User: An arginine, long and positively charged, sits among the strands that form this site on a DUF1934 family protein from Mycoplasmatota. The binder is an antibody Fv.

Target: MKVQVDFSLMATDGTSIRFLTDGELTVEDNIRRLKFIEQTDAKLLTAIDIYTNKVKILRTGLIMMDMELNPQHETTLKMNTKEKFEMSMRCITDHLVIDDDYFEAIYQTEMDKEQGVYHQLKVTFKQDNTN

Starting design: VH: EVQLVESGGGLIQPGGSLRLSCAASGLNLATNDMSWVRQAPGKGLEWVSVITKYGLAFYADSVKGRFTISRDNSKNTLYLQMNSLRAEDTAVYYCARENGGFDSWGQGTLVTVSS VL: DIQMTQSPSSLSASVGDRVTITCQASQDVIKYLNWYQQKPGKAPKLLIYDATNLHTGVPSRFSGSGSGTDFTFTISSLQPEDIATYYCQQEAKLPWTFGQGTRLEIK

Predicted starting complex, target first:
Amino acid sequence: MKVQVDFSLMATDGTSIRFLTDGELTVEDNIRRLKFIEQTDAKLLTAIDIYTNKVKILRTGLIMMDMELNPQHETTLKMNTKEKFEMSMRCITDHLVIDDDYFEAIYQTEMDKEQGVYHQLKVTFKQDNTN
Amino acid sequence: EVQLVESGGGLIQPGGSLRLSCAASGLNLATNDMSWVRQAPGKGLEWVSVITKYGLAFYADSVKGRFTISRDNSKNTLYLQMNSLRAEDTAVYYCARENGGFDSWGQGTLVTVSS
Amino acid sequence: DIQMTQSPSSLSASVGDRVTITCQASQDVIKYLNWYQQKPGKAPKLLIYDATNLHTGVPSRFSGSGSGTDFTFTISSLQPEDIATYYCQQEAKLPWTFGQGTRLEIK
């Protein structure tokens, strides 16, 4: 199913990303899977699996990033570069709202003893009625 | 009936500190994104800072590290703590609600930074 | 930062005229472009949000169009109360930025 994706991320490290793009939404076993290409310089291919109470995000391209947004416990964000450099961060989800056509999350990422970076993410995906 | 009332402006010397307040009625700060926007005399509008309904704060580069936006949800009041003030911080400061654009504004409070 | 450039910087028009103001963004802001009216000594008022949507209570003589980097604000029939400075503003990417303003006068 084709959808229009409105992606918004603001982070306390100065990151600010907003774009509108076409995406694909599929549903299998009550898991909604959203795929799109990020409209940024990096052009990451993003797949988002939306469960009832958590969201899993895989981003691939110049980097590979695998993370889970889950308010019930701390998770691990894993990141690899093309040169096989691996790193991981703690991921702490402070808030997660999941609805029929969007989800919204507040989460922190922390590496070692550095102060965490706070993120506000909203992803809206609505069926495109003009096509 | 949204009303936003700024206070705390005044004359201050460079390097000084000042705290602005914005008392809100007719809206709940806990569920709204709130910004400070400033306007130097005879000049255009400049966004300064936002605090989102989730309590995350973001800043313009010109004020980052010197200004702190905060709120007290129990008093329904927005604050801007301004430290290390400079002459270029002289402006009328507005608080505004962001809701598909800045759809509600206070009347502004003047901050003058001068020797 | 995304720079917003308005044209013209000022204009004079007669009551009943069609007035057009343009706004150009230095980067793609998609549809996240707002228009404000500010009268001397007063706070700005939101007129148009997301390029084309009239804010509640705004008269229908005001309209907005465009997407991406090029946007247009139009007053279809100028009224005496429309004397003001008009600002565009992008909300696509922090820091949110305003145009330099367009001062509108009545002949």
């Amino acid at each position: 199913m084709k959808v229009q994706v409105d992606f918004s991320l603001m982070a306390t490290d100065g990151t600010s990303i907003r774009f509108l793009t076409d995406g694909e939404l599929t549903v299998e076993d009550n898991i909604r899977r959203l795929k799109f290409i990020e409209q940024t310089d990096a052009k990451l291919l993003t797949a988002i699996d939306i469960y009832t109470n958590k969201v899993k995000i895989l981003r691939t391209g110049l980097i590979m990033m695998d993370m889970e947004l889950n308010p019930q416990h701390e998770t691990t964000l894993k990141m690899n570069t093309k040169e096989k450099f691996e790193m991981s961060m703690r991921c702490i989800t402070d808030h997660l709202v999941i609805d029929d056509d969007y989800f919204e999350a507040i989460y922190q990422t922390e590496m070692d003893k550095e102060q965490g970076v706070y993120h506000q993410l909203k992803v809206t995906f609505k069926q495109d009625n003009t096509n | 009936e949204v009303q936003l009332v700024e206070s705390g402006g005044g004359l201050i010397q460079p390097g000084g500190s000042l705290r602005l307040s914005c008392a809100a009625s007719g809206l709940n700060l806990a569920t709204n994104d709130m910004s400070w926007v400033r306007q130097a005399p005879g000049k255009g509008l400049e966004w300064v800072s936002v605090i989102t309904k989730y309590g995350l704060a973001f800043y313009a580069d010109s004020v980052k590290g010197r200004f702190t936006i905060s709120r007290d949800n129990s008093k329904n009041t927005l604050y801007l703590q301004m430290n290390s003030l400079r002459a270029e911080d002289t402006a009328v400061y507005y608080c505004a609600r962001e809701n598909g654009g800045f759809d509600s504004w206070g009347q502004g409070t003047l901050v003058t930074v001068s020797s | 930062d995304i720079q917003m450039t308005q044209s013209p910087s000022s204009l004079s028009a007669s009551v009943g005229d069609r007035v057009t103001i343009t706004c150009q963004a230095s980067q793609d802001v998609i549809k996240y472009l707002n228009w404000y009216q500010q009268k001397p000594g007063k706070a700005p008022k939101l007129l148009i949000y997301d390029a084309t949507n009239l804010h509640t209570g705004v008269p229908s003589r005001f309209s907005g169009s465009g997407s991406g980097t090029d946007f247009t604000f139009t007053i279809s029939s100028l009224q005496p109360e429309d004397i003001a400075t008009y600002y565009c503003q992008q909300e696509a990417k922090l820091p949110w930025t305003f145009g330099q303003g367009t001062r509108l006068e009545i002949k």

How do they meet?

Expert: All structures, and all gains or losses in binding, are computed rather than measured. Numbering runs sequentially along each chain; antibody residues are marked heavy or light, and the rest are the target's. CDR-H2 reaches from Met10 across to His95, CDR-L3 lies against Met10 and Ser16, and CDR-L1 covers that arginine, Arg18, and its neighbours.

User: Take light A92S + L94E. Light Ala92 grazes Arg18, while light Leu94 touches Met10 and Ser16, with a backbone hydrogen bond to the latter. Which binds more strongly, variant or start?

Expert: The start is predicted to bind far more strongly and remains the running best. The variant has no reliable placement. A charge beside greasy Met10 may be costly, though the two effects cannot be separated.

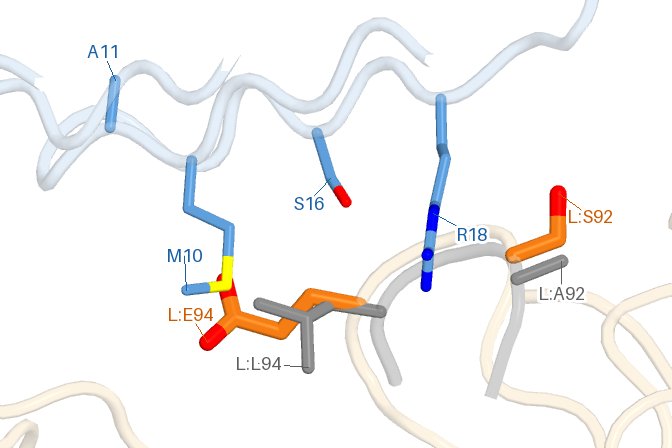
Light A92S + L94E near Met10, Ser16 and Arg18, with old side chains gray, new ones orange and target residues blue. Only one of the repeated predictions is pictured each time, with dashes for its possible hydrogen bonds; the discussion ignores those that don't recur across predictions.

User: Heavy Thr52 hydrogen-bonds to Gln120, and heavy Leu56 rests against Ile106, Tyr118 and Gln120. Does heavy T52E + L56I make the antibody stickier?

Expert: No, it is modelled as far less sticky, so both are dropped. No convincing complex emerges. Either the added charge or isoleucine's branch near the backbone could disturb the fit around Gln120.

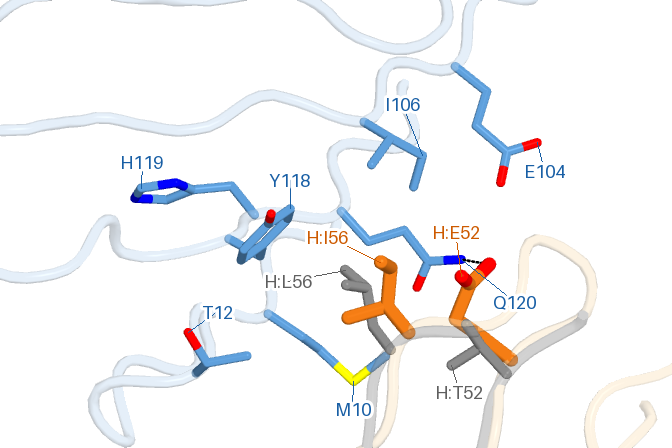
Heavy T52E + L56I near Ile106, Tyr118 and Gln120.

User: Heavy T52I + light Y32F replaces that same threonine and light Tyr32, which lies on Arg18 and hydrogen-bonds to it and Asp6. Is binding lost?

Expert: No, a large gain is predicted, making this the running best. Heavy Ile52 still touches Gln120 and light Phe32 still touches Arg18, without the hydrogen bonds; heavy Leu56 leaves Ile106 and Gln120. Perhaps those bonds did not repay the cost of stripping water from the hydroxyls, but neither replacement can take sole credit.

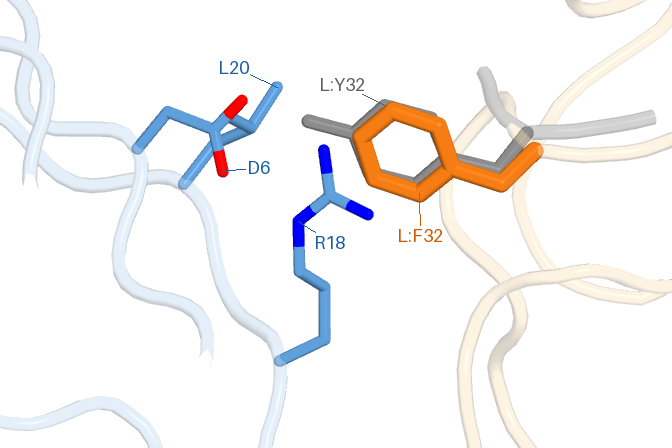
Light Y32F beside Asp6, Arg18 and Leu20.

User: Heavy Tyr54 meets His95, Glu104 and Ile106, hydrogen-bonding to the glutamate; light Ile30 covers Arg18, Phe19 and Leu20. Does heavy Y54R + light I30A do anything to binding?

Expert: Yes, it greatly weakens predicted binding, and the running best stands. The pose is uncertain. Arginine could in principle pair with Glu104, but giving up a ring and an aliphatic contact together probably costs too much packing.

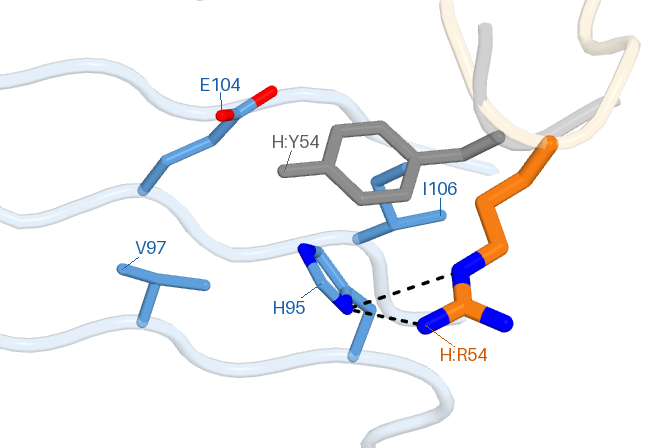
Heavy Y54R among His95, Val97, Glu104 and Ile106.

User: What is the impact of light I30Y alone, at that contact with Arg18, Phe19 and Leu20?

Expert: Computed binding strength increases, and the replacement is kept. Light Tyr30 lies on Phe19 and Leu20. Light Lys31 now reaches Leu20, light Phe32 meets Asp6, and light Glu91 gains a backbone hydrogen bond to Arg18. The broad ring seems to suit this hydrophobic patch and settle its neighbours.

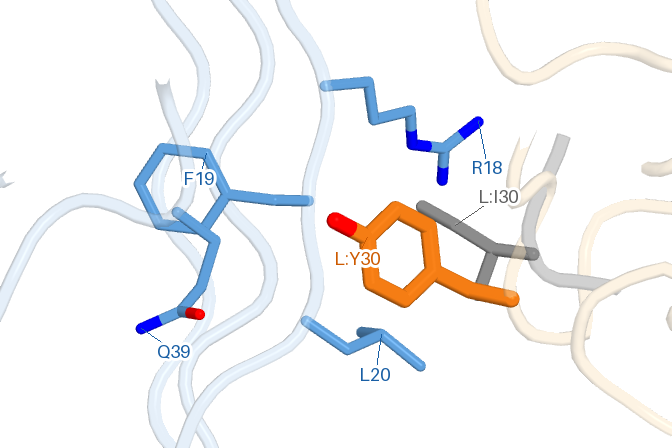
Light I30Y near Arg18, Phe19, Leu20 and Gln39.

User: Heavy Y54F + light L94M removes the hydroxyl bonded to Glu104 and changes the leucine on Met10 and Ser16. How does it rank against the running best?

Expert: The running best is expected to bind more strongly, and stays. Heavy Phe54 keeps His95 and Ile106 but loses Glu104, which forms a salt bridge with heavy Lys53. Light Met94 retains Met10 and the backbone bond. The missing hydroxyl is a plausible cause, although methionine may contribute.

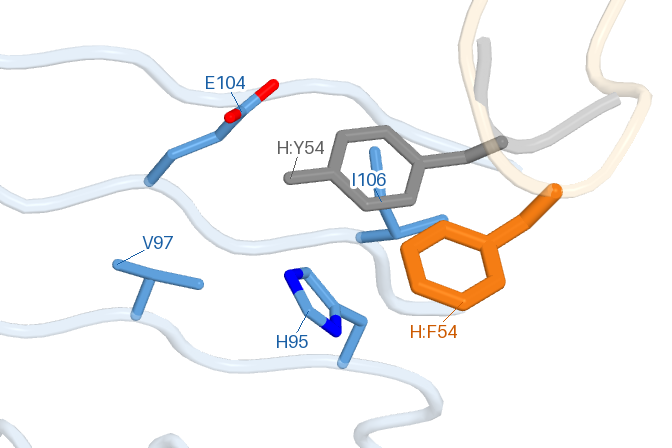
Heavy Y54F beside His95, Glu104 and Ile106.

User: Heavy Phe58 sits on Met10 and Ala11, and light Tyr30 on Phe19 and Leu20. Is heavy F58Y + light Y30M stickier?

Expert: No, it is predicted to be much less sticky and is set aside. Without a dependable pose, I can only suggest that a hydroxyl suits the nonpolar Met10 patch poorly, or that flexible methionine cannot stand in for a ring.

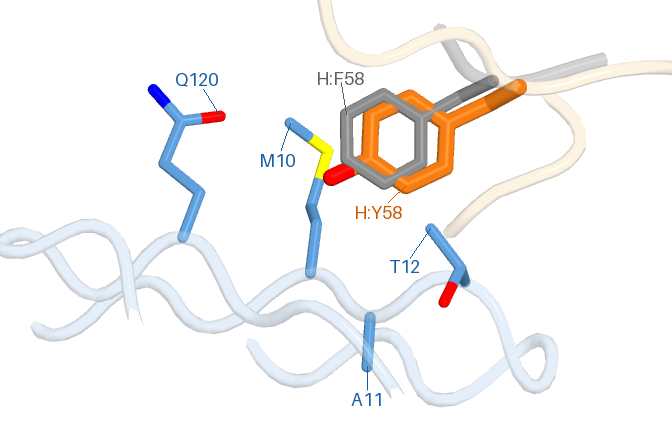
Heavy F58Y near Met10, Ala11 and Thr12.

User: Heavy Y54F + light Y30L changes the tyrosines facing Glu104 and Phe19, respectively. Is binding lost?

Expert: Yes, modelled binding declines sharply, so neither is kept. There is no trustworthy placement. The drop exceeds that of the earlier heavy Y54F pair, hinting that leucine is a poor substitute for light Tyr30.

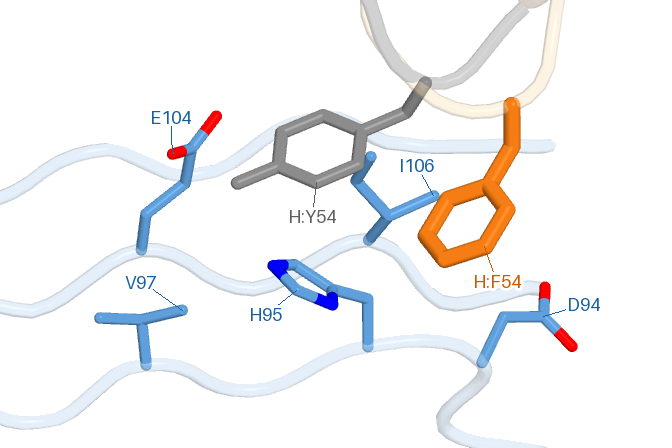
Heavy Y54F with Asp94, His95, Glu104 and Ile106.

User: Heavy Glu98, in CDR-H3, has no lasting target contact; light Leu94 touches Met10 and Ser16. Does heavy E98N + light L94I affect binding at all?

Expert: Yes, it strengthens predicted binding and becomes the running best. Light Ile94 keeps Met10 and the backbone bond to Ser16, and light Ala92 now settles against Arg18. Heavy Asn98 makes no stable contact either. Isoleucine's shape or the removed charge might help; the contacts do not say which.

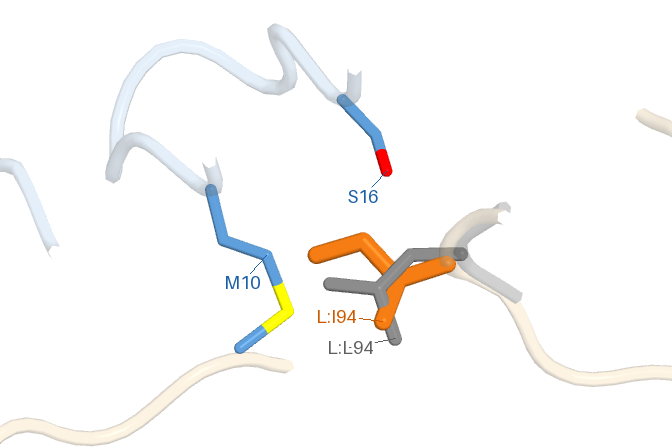
Light L94I beside Met10 and Ser16.

User: Heavy Leu56 currently leans on Tyr118. What impact does heavy L56H have?

Expert: Computed binding strength decreases steeply, so leucine stays. Histidine still touches Tyr118, while light Ala92 loses Arg18. That hardly explains so large a drop, though a polar ring may fit less well than leucine.

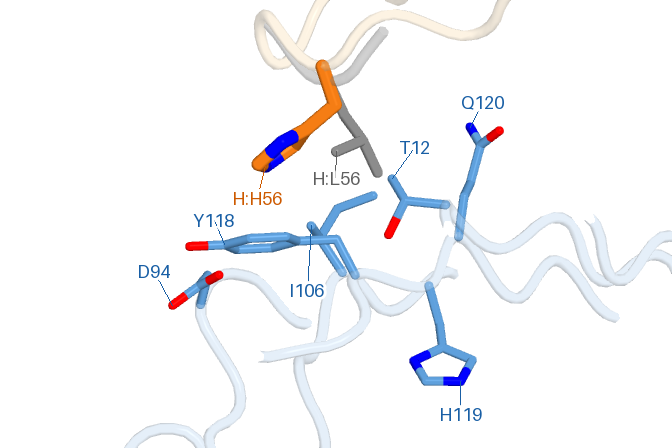
Heavy L56H near Ile106, Tyr118 and Gln120.

User: Light Y30P + E91I alters the ring on Phe19 and Leu20 and the glutamate with a backbone bond to Arg18. Which is stronger, variant or running best?

Expert: The running best appears stronger in the prediction and is retained. Light Ile91 preserves the backbone bond and light Trp96 gains Met10, but light Pro30 touches only Leu20, which light Lys31 releases. Thinner coverage of Phe19 and Leu20 may be responsible, though neither replacement is isolated.

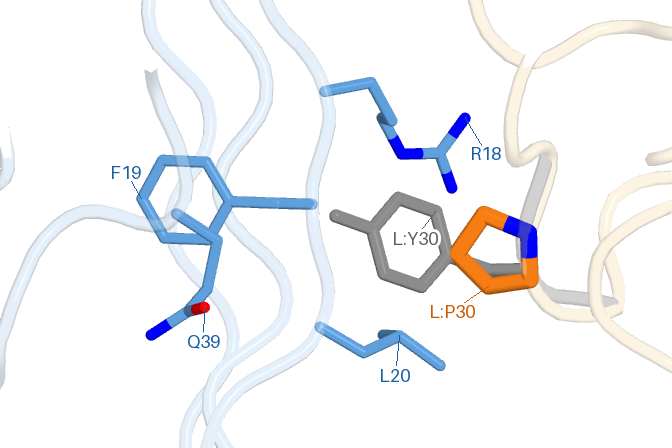
Light Y30P near Arg18, Phe19 and Leu20.

User: Light Phe32 now lies against Arg18 and Leu20. Does light F32Q make the antibody stickier?

Expert: No, it is expected to be far less sticky, and phenylalanine remains. No clear binding arrangement emerges. Glutamine probably lacks the broad nonpolar face needed to cover both arginine and leucine.

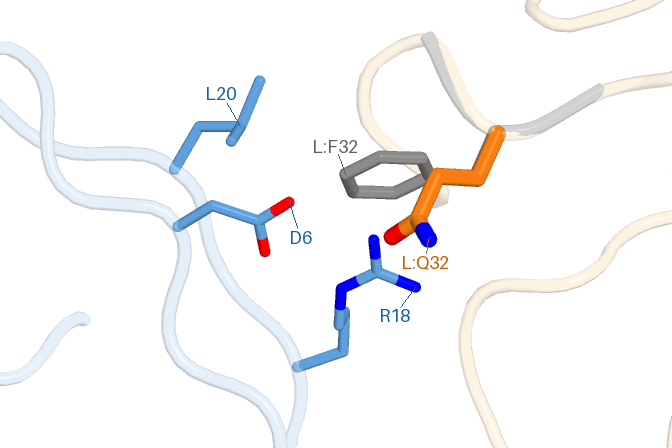
Light F32Q, laid onto the earlier design's pose, near Asp6, Arg18 and Leu20.

User: Light K31I + F32Y changes the lysine touching Leu20 and that same ring on Arg18 and Leu20. Is binding lost?

Expert: Yes, predicted binding declines, leaving the running best unchanged. Light Ile31 keeps Leu20. Light Tyr32 keeps Arg18 and hydrogen-bonds to Asp6 but leaves Leu20. Light Tyr30 bonds to the Gln39 backbone, and light Ala92 loses Arg18. The new hydrogen bonds apparently fail to offset lost packing, although removing the lysine could also matter.

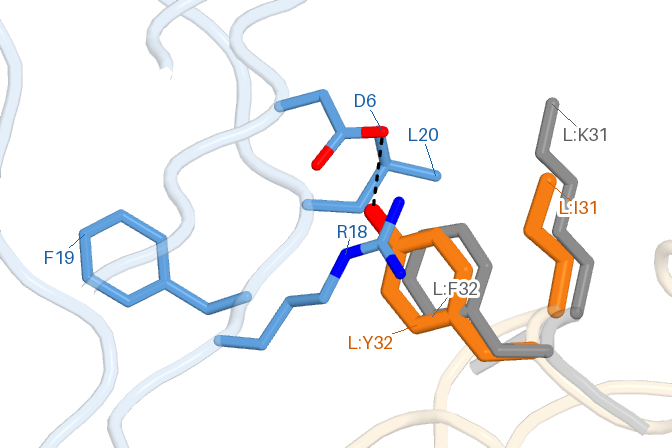
Light K31I + F32Y beside Asp6, Arg18, Phe19 and Leu20.

User: Heavy Tyr54 now hydrogen-bonds to both His95 and Glu104, and heavy Leu56 touches Tyr118. Does heavy Y54F + L56Y do anything to binding?

Expert: Yes, it severely weakens modelled binding and is discarded. The pose is unresolved. Phenylalanine cannot make those bonds, and tyrosine may be too bulky beside Tyr118.

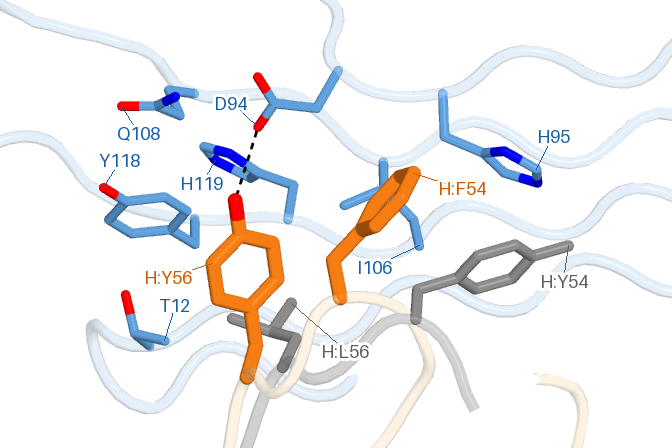
Heavy Y54F + L56Y near His95, Ile106 and Tyr118.

User: What is the impact of heavy L56S, at the leucine against Tyr118?

Expert: Predicted binding strength falls a long way, so the running best holds. Serine only brushes Ile106 and Tyr118. Light Tyr30 gains Gln39 and light Phe32 gains Phe19, while light Ala92 loses Arg18. Taken with histidine, this suggests that both leucine's size and its nonpolar character matter.

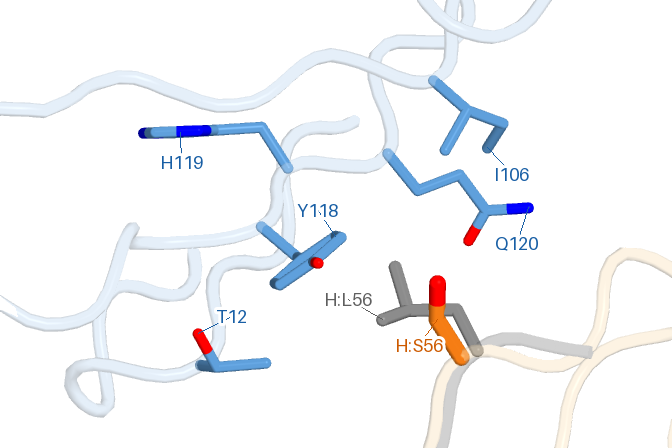
Heavy L56S near Ile106, Tyr118 and Gln120.

User: Which design is best overall, and what does this target want?

Expert: The best carries heavy T52I + E98N and light I30Y + Y32F + L94I. It is predicted to bind far more strongly than the start, with a confidently modelled interface.

Final design: VH: EVQLVESGGGLIQPGGSLRLSCAASGLNLATNDMSWVRQAPGKGLEWVSVIIKYGLAFYADSVKGRFTISRDNSKNTLYLQMNSLRAEDTAVYYCARNNGGFDSWGQGTLVTVSS VL: DIQMTQSPSSLSASVGDRVTITCQASQDVYKFLNWYQQKPGKAPKLLIYDATNLHTGVPSRFSGSGSGTDFTFTISSLQPEDIATYYCQQEAKIPWTFGQGTRLEIK

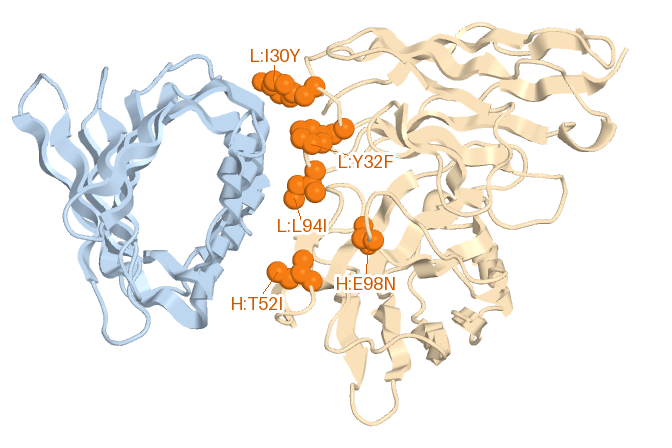
The final complex, with the target pale blue, the antibody pale orange and side chains that differ from the start as orange spheres.

On the light chain, the predictions favor aromatic cover from Arg18 to Leu20, through light Tyr30 and light Phe32. They also favor an aliphatic side chain, light Ile94, against Met10, alongside backbone hydrogen bonds to Ser16 and Arg18.

On the heavy chain, they favor leucine at position 56 against Tyr118. Evidence from paired replacements, which is less certain, supports heavy Ile52 on Gln120, heavy Phe58 on Met10 to Thr12, and heavy Tyr54 with its hydroxyl toward His95 and Glu104.

They argue against polar replacements for heavy Leu56 or light Phe32 and, more tentatively, against losing the light Tyr30 ring or the heavy Tyr54 hydroxyl, or putting charges at heavy positions 52 and 54 or light position 94. Overall, they favor close nonpolar packing over extra hydrogen bonds gained at its expense.